Fitting a nanobody to a polar site on a haloacid dehalogenase

The problem at this site is how to grip a surface rich in polar and charged side chains, where every hydrogen bond competes with water. The target, a haloacid dehalogenase from Candidatus Marinimicrobia, presents a strand edge flanked by helices and loops. The binder is a nanobody whose CDR3 pairs with that strand. All structures and binding effects here come from computation, not measurement.

Target sequence: MNKSDISPKNIELIVYDFDGVMTDNTALIFEDGTEAVFVNRSDGLAIAKIKEIDIPQVIISTERNSIVTKRGEKLKIPVYQNIGDKLTCLKEVIETHQVSPQNTIYVGNDTNDLEAMKFVGWPIAPKDAHEQIKALAKFITDSPGGSGVIREILDLLTGKL

Starting nanobody: QVQLVESGGGVVQPGRSLRLSCAASGSISSFFLVGWYRQAPGKQRELVASIRSSGTRTNYADSVKGRFTISRDNSKNTMYLQMNSLKPEDTAVYYCYAIELPLIIDGGGGGPKYWGQGTQVTVSS

Predicted complex (target, then binder):
């Protein structure tokens, strides 16, 4: 394997799982059944800077809920919600964007991300991801989910790690 | 409702050129991606060329690289496919194609996709 492959070059697409990547995978549950999550404000700046280098970014979520849609609206990146099979959705996203799987980053944290992460050239996992996911990752962030994962991806893309 | 209308198809001899045009009823800068597909008789529809709405990224099928050029003119809401050095195997119906990418996509399948009605290109002696 060539050492020139240590950092990603020619990335054409970044796909994020939401919970456990953009959040710490916890939620506040209120007595009326509503939920809240913490998100990281620095992810917004990182996503904006990744847009400036012309890399499309999307969120894939298995759930339909207003939290992930409101976050995607704020970040101004597409959200694929109510997804039953992350790999099938990922293939459709890659086809829609007309990019190569080898030049795609997928950021996942749990076993329902496993097949999607096997499909891309750049699987990335947060520090606190499931061990099976970390075993597949080409890059494991120093940050746990919700604590600056996307900032580290920006730094990886720009060579500032 | 978005409509895409192709023009510029026809019958030409091998080695000649054609320029296809695709006019959009809405702003082409609002699409995520626009491009051309083709379908020869008995074959599956295949990508020929595409260009991102920002204009920064193009893709070409290997069979057309160096011979075809996709371009766009946002002020005219039109995209073009310049086809040089045409070969009999380029004979197909050529379809203009556009994809919107809304912020919320429910259930997969991507955002709305739009197709023109197609224009015939025939390359024969």
């Amino acid at each position: 394997m060539n050492k020139s492959d240590i950092s990603p070059k020619n990335i054409e697409l970044i796909v994020y799982d939401f919970d456990g990547v953009m959040t710490d995978n916890t939620a506040l549950i209120f007595e009326d059944g509503t939920e809240a999550v913490f998100v990281n404000r620095s992810d917004g700046l990182a996503i904006a800077k990744i847009k400036e280098i012309d890399i499309p970014q999307v969120i894939i979520s298995t759930e339909r809920n207003s939290i992930v849609t409101k976050r995607g609206e704020k970040l101004k990146i597409p959200v694929y919600q109510n997804i039953g099979d992350k790999l099938t959705c990922l293939k459709e996203v890659i086809e829609t964007h007309q990019v190569s799987p080898q030049n795609t980053i997928y950021v996942g944290n749990d076993t329902n991300d496993l097949e999607a992460m096997k499909f891309v050239g750049w699987p990335i996992a947060p520090k606190d991801a499931h061990e099976q996911i970390k075993a597949l990752a080409k890059f494991i962030t120093d940050s746990p989910g919700g604590s600056g994962v996307i900032r580290e991806i920006l730094d990886l893309l720009t060579g500032k790690l | 409702q978005v409509q895409l209308v192709e023009s510029g198809g026809g019958v030409v001899q091998p080695g000649r050129s054609l320029r296809l045009s695709c006019a959009a009823s809405g702003s082409i800068s609002s699409f995520f991606l626009v491009g051309w597909y083709r379908q020869a008789p008995g074959k599956q529809r295949e990508l020929v060329a595409s260009i991102r709405s920002s204009g920064t990224r193009t893709n070409y099928a290997d069979s057309v690289k160096g011979r075809f050029t996709i371009s766009r003119d946002n002020s005219k809401n039109t995209m073009y496919l310049q086809m040089n050095s045409l070969k009999p195997e380029d004979t197909a119906v050529y379809y203009c194609y556009a994809i919107e990418l809304p912020l919320i996509i429910d259930g997969g399948g991507g955002g709305p996709k739009y197709w023109g009605q197609g224009t015939q290109v025939t390359v024969s002696s």

Numbering runs sequentially along each chain, without an antibody scheme. Every change is in the binder, and each variant is built on and compared with the reference, the best design so far.

1. Serine goes in place of Phe32 and tyrosine in place of Arg52, which rest on target His97 and Pro56 respectively. Against the target, the pair makes for a far worse predicted binder. No reliable binding arrangement emerges, so neither change can be singled out.

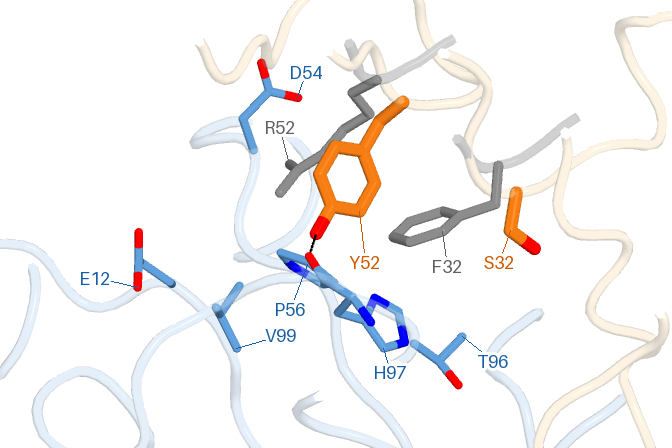
Positions 32 (serine) and 52 (tyrosine) near target Pro56 and His97, with old side chains gray, new ones orange and target residues blue. Throughout, dashed lines are the polar contacts of just the one model drawn; the description keeps to bonds found in a majority of the models.

2. CDR3 takes serine in place of Pro102, glutamine in place of Asp106 and phenylalanine in place of Gly107. The originals respectively graze target Pro78, form a salt bridge with Arg64 and pair with Gln81's backbone. Incorporating these is predicted to reduce affinity. Phe107 keeps the pairing and adds packing on target Ile83, Thr88, Cys89 and Glu92, but the salt bridge disappears, perhaps outweighing that gain.

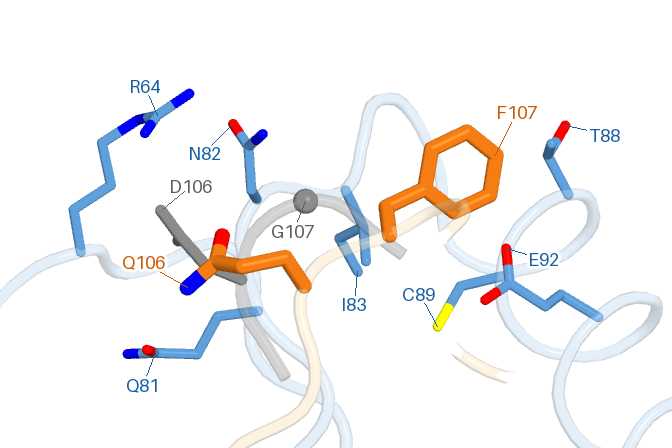
Glutamine at 106 and phenylalanine at 107, near target Arg64, Gln81 and Ile83.

3. CDR1 takes leucine in place of Phe32, which lies against target His97. This variant's predicted binding outperforms the reference, which it replaces. Leu32 reaches both target Thr96 and His97, and binder Leu33 now meets His97 too, although binder Thr56 loses a hydrogen bond. The smaller side chain probably lets CDR1 settle against this helix.

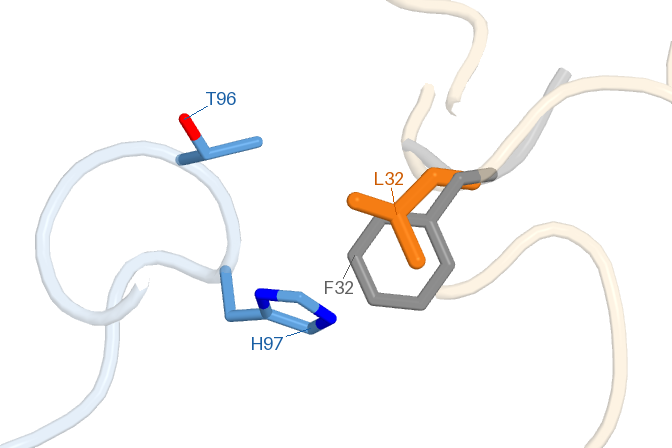
Leucine in place of Phe32, beside target Thr96 and His97.

4. Proline goes in place of Gly111, a CDR3 residue without lasting target contact. Engineered into the reference, it roughly preserves modelled binding and is not kept. Pro111 meets target Thr96 while binder Gly109 loses its backbone hydrogen bond to Glu92, so the effects may cancel.

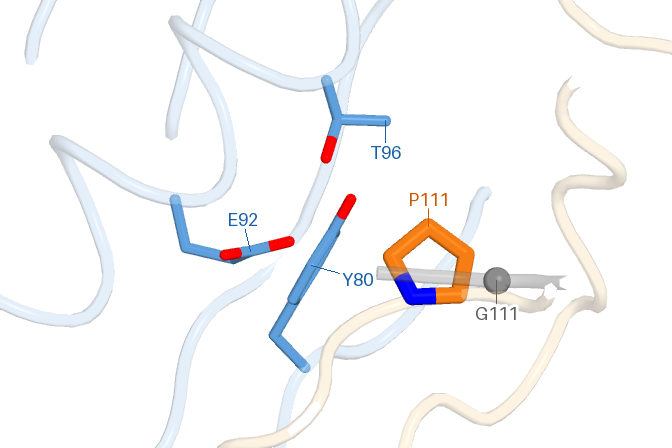
Proline in place of Gly111, near target Glu92 and Thr96.

5. CDR3 takes threonine in place of Ile99, glycine in place of Asp106 and asparagine in place of Gly108. Asp106 engages target Arg64 and Gln81; the others only brush the surface. Together they make for a worse predicted binder. The salt bridge goes, and binder Ile104 shifts from target Val79 and Gln81 to Glu73. Removing Asp106 is again a plausible cause, though not an isolated one.

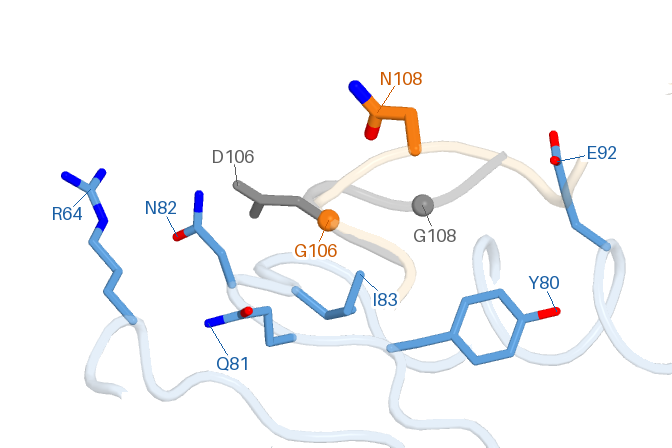
Glycine at 106 and asparagine at 108, near target Arg64, Gln81 and Glu92.

6. CDR1 takes glutamine in place of Leu33, which sits against target His97 and Gln98. This is expected to reduce affinity sharply. Gln33 hydrogen-bonds to Gln98 but loses His97. An amide must shed water to bind, and its new bond apparently cannot replace leucine's nonpolar fit.

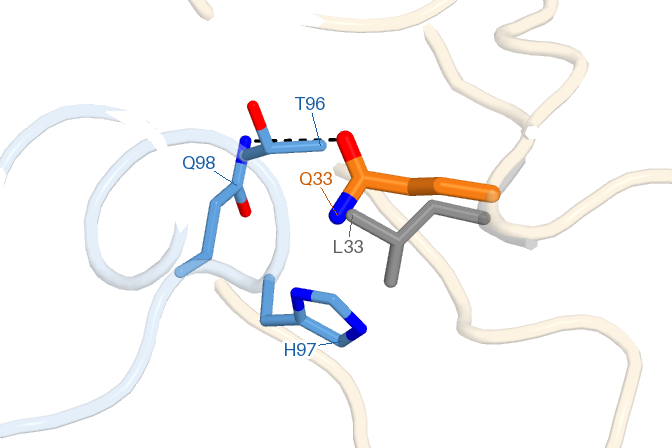
Glutamine in place of Leu33, beside target His97 and Gln98.

7. CDR2 takes threonine in place of Ser54, which just skims target Asp54. Predicted binding parallels the reference, which stays. Thr54 makes no persistent contact, so its extra methyl probably has little to act on.

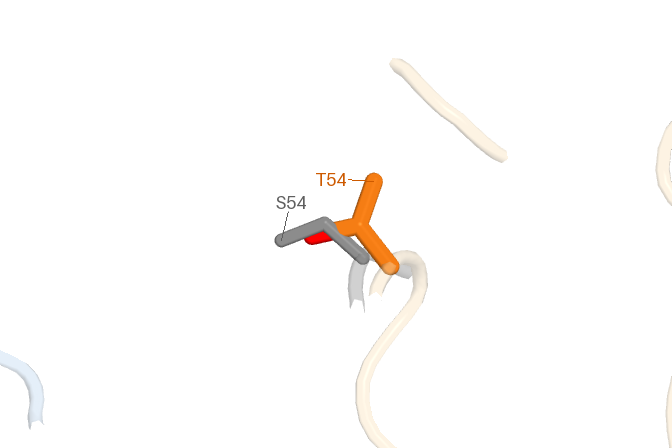
Threonine in place of Ser54, with no target residue close enough to draw.

8. CDR3 takes isoleucine in place of both Leu103 and Gly109. Leu103 lies on target Lys76 and Ile77 and pairs with Val79's backbone, while Gly109 hydrogen-bonds to Glu92. These changes loosen modelled binding. Ile103 keeps those contacts and adds target Glu73, and the Glu92 bond moves to binder Gly110. The contacts don't explain the loss; beta-branched residues may strain this loop.

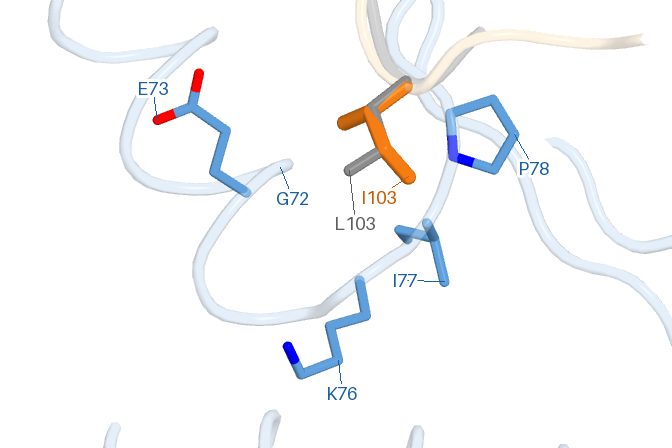
Isoleucine in place of Leu103, near target Glu73, Lys76 and Ile77.

9. Tyrosine goes in place of Leu33, arginine in place of Gly55 and methionine in place of Ile105. The originals respectively touch target His97 and Gln98, graze Asp54, and follow the strand at Val79, Tyr80 and Gln81. The result is a far worse predicted binder. Met105 keeps the strand pairing and Arg55 meets Asp54, but Tyr33 holds His97 without Gln98. Position 33 is the likeliest suspect, since glutamine there also lost one partner.

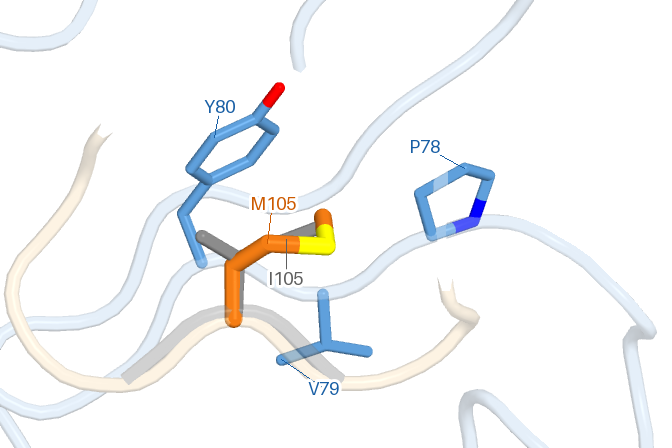
Methionine in place of Ile105, along target Pro78, Val79 and Tyr80.

10. Glycine goes in place of Ser53, leucine in place of Gly110 and proline in place of Gly111. Of the originals, only Gly110 even brushes the target, at Thr96. Incorporating all three is predicted to boost affinity, and this becomes the reference. Leu110 lies on target Glu92 and Glu95, Pro111 meets Thr96, and Gly53 touches nothing steadily. Glutamate's methylene groups offer nonpolar surface that leucine plausibly exploits, though this variant cannot apportion credit.

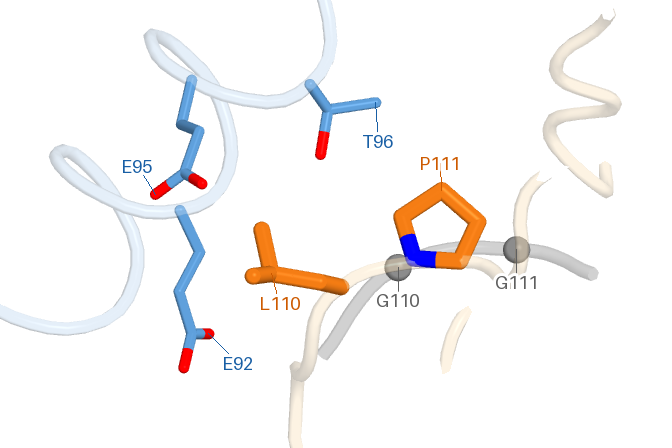
Leucine at 110 and proline at 111, against target Glu92, Glu95 and Thr96.

11. Tryptophan goes in place of Leu32, which contacts target Thr96 and His97. Predicted binding falls far below the reference. Trp32 trades Thr96 for Pro56, and binder Leu33 loses His97. As with phenylalanine, an aromatic ring here seems to hold its neighbor away from the helix.

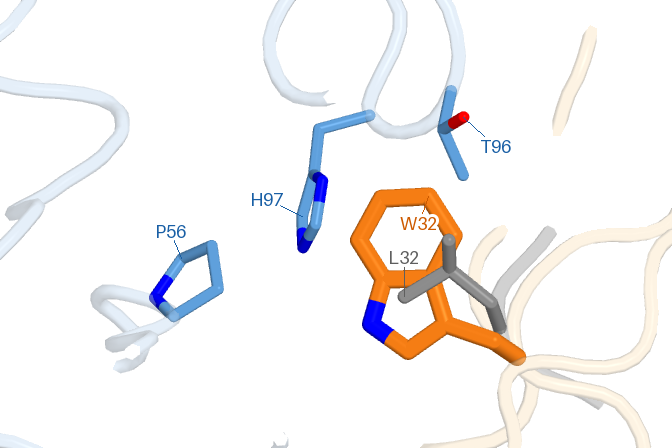
Tryptophan in place of Leu32, near target Pro56, Thr96 and His97.

12. Arginine goes in place of both Ser50 and Gly55, and phenylalanine in place of Leu101. The originals respectively hydrogen-bond to target Gln98, graze Asp54 and rest on Pro78. These changes greatly loosen modelled binding, leaving no dependable picture of the complex. All three add bulk, so crowding is possible, but no culprit can be identified.

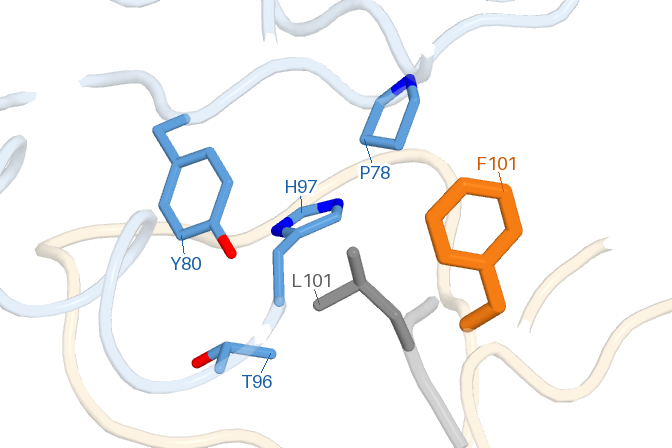
Phenylalanine in place of Leu101, near target Pro78, Tyr80 and His97.

13. Glycine returns in place of Leu110, which covers target Glu92 and Glu95. This makes for a worse predicted binder. Gly110 scarcely reaches Glu92, and binder Asp106 and Gly109 lose hydrogen bonds to Gln81 and Glu92. This isolates leucine's contribution, which likely includes steadying the loop.

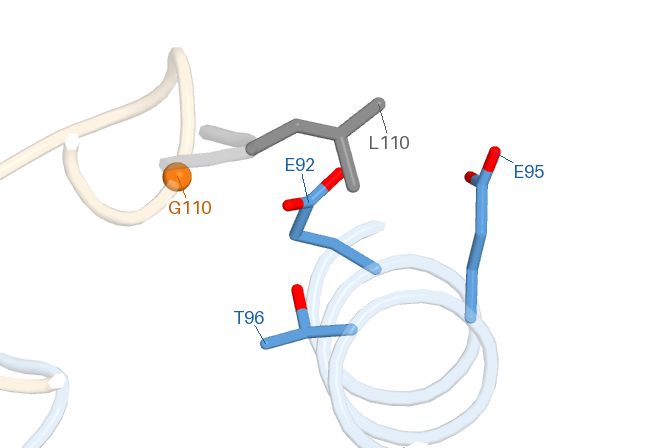
Glycine in place of Leu110, near target Glu92 and Glu95.

14. Glycine goes in place of Pro102, which skims target Pro78, and valine in place of Ile104, which touches Thr69, Val79 and Gln81. Affinity is expected to stay about the same, so the reference stands. Val104 keeps Thr69 and Gln81, suggesting that the lost Val79 contact matters little.

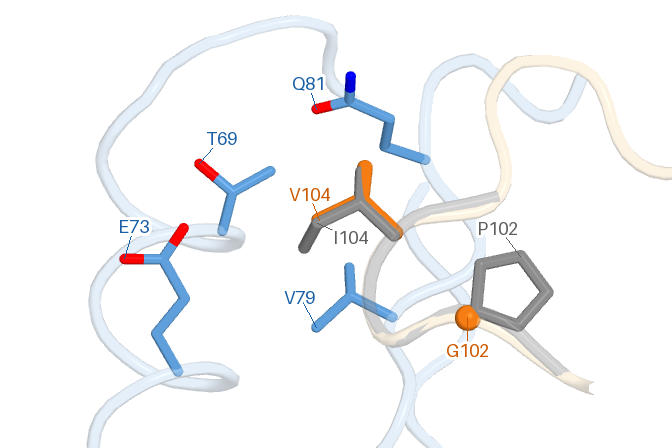
Glycine at 102 and valine at 104, near target Thr69, Val79 and Gln81.

15. Leucine goes in place of Ile28, which has no stable target contact, and tryptophan in place of CDR2's Arg57, which touches target Glu12 and bonds through its backbone to Asp54. Predicted binding outperforms the reference, and both changes are kept. Trp57 retains the Asp54 bond, hydrogen-bonds to Glu12 and covers Gln98 and Val99. Its indole, offering both a donor and a broad face, probably explains the gain, though Leu28 is not tested separately.

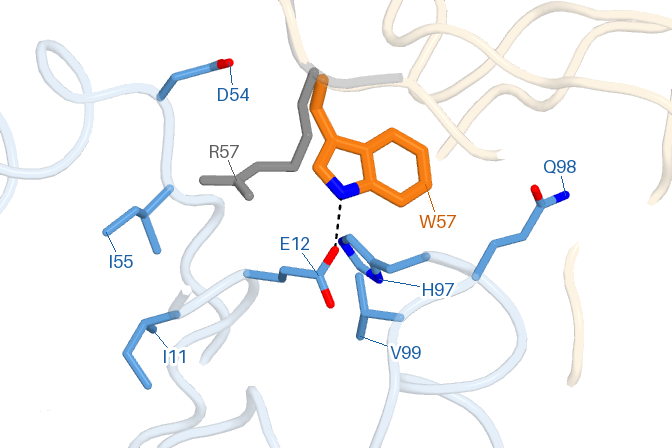
Tryptophan in place of Arg57, among target Glu12, Asp54, Gln98 and Val99.

16. Alanine goes in place of Pro111, which rests on target Thr96. The change loosens modelled binding and is dropped. Ala111 hardly reaches Thr96. Proline made little difference in variant 4, so its packing and rigidity may pay off only in the later setting, perhaps beside Leu110.

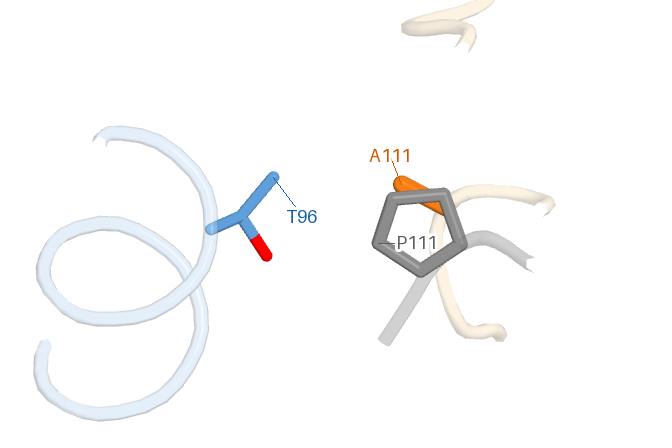
Alanine in place of Pro111, beside target Thr96.

The best design overall is variant 15, predicted to bind far better than the start. It carries Leu28, Leu32, Gly53, Trp57, Leu110 and Pro111.

Final nanobody: QVQLVESGGGVVQPGRSLRLSCAASGSLSSFLLVGWYRQAPGKQRELVASIRGSGTWTNYADSVKGRFTISRDNSKNTMYLQMNSLKPEDTAVYYCYAIELPLIIDGGGLPPKYWGQGTQVTVSS

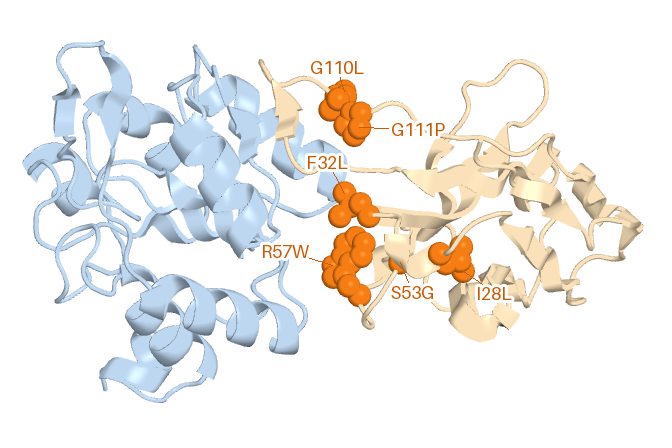
The final complex, with the target pale blue, the binder pale orange and side chains that differ from the start as orange spheres.

For this target, the predictions favor nonpolar packing around a base of hydrogen bonds. Binder residues 103, 105 and 107 pair through their backbones with target Val79 and Gln81, while binder Ser50, Asn59 and Tyr97 hydrogen-bond to target Gln98. On the target helix spanning Glu92 to His97, the predictions favor leucine at binder positions 32, 33 and 110, with proline at 111. Tryptophan appears to suit 57, linking target Glu12 to Gln98 and Val99. Positions 54, 102 and 104 tolerate the small changes tried.

The predictions argue against aromatics at 32, glutamine at 33 and shrinking 110 or 111. Replacing Asp106, putting tyrosine at 33 and putting arginine at 55 also look risky, although each is tried only alongside other changes.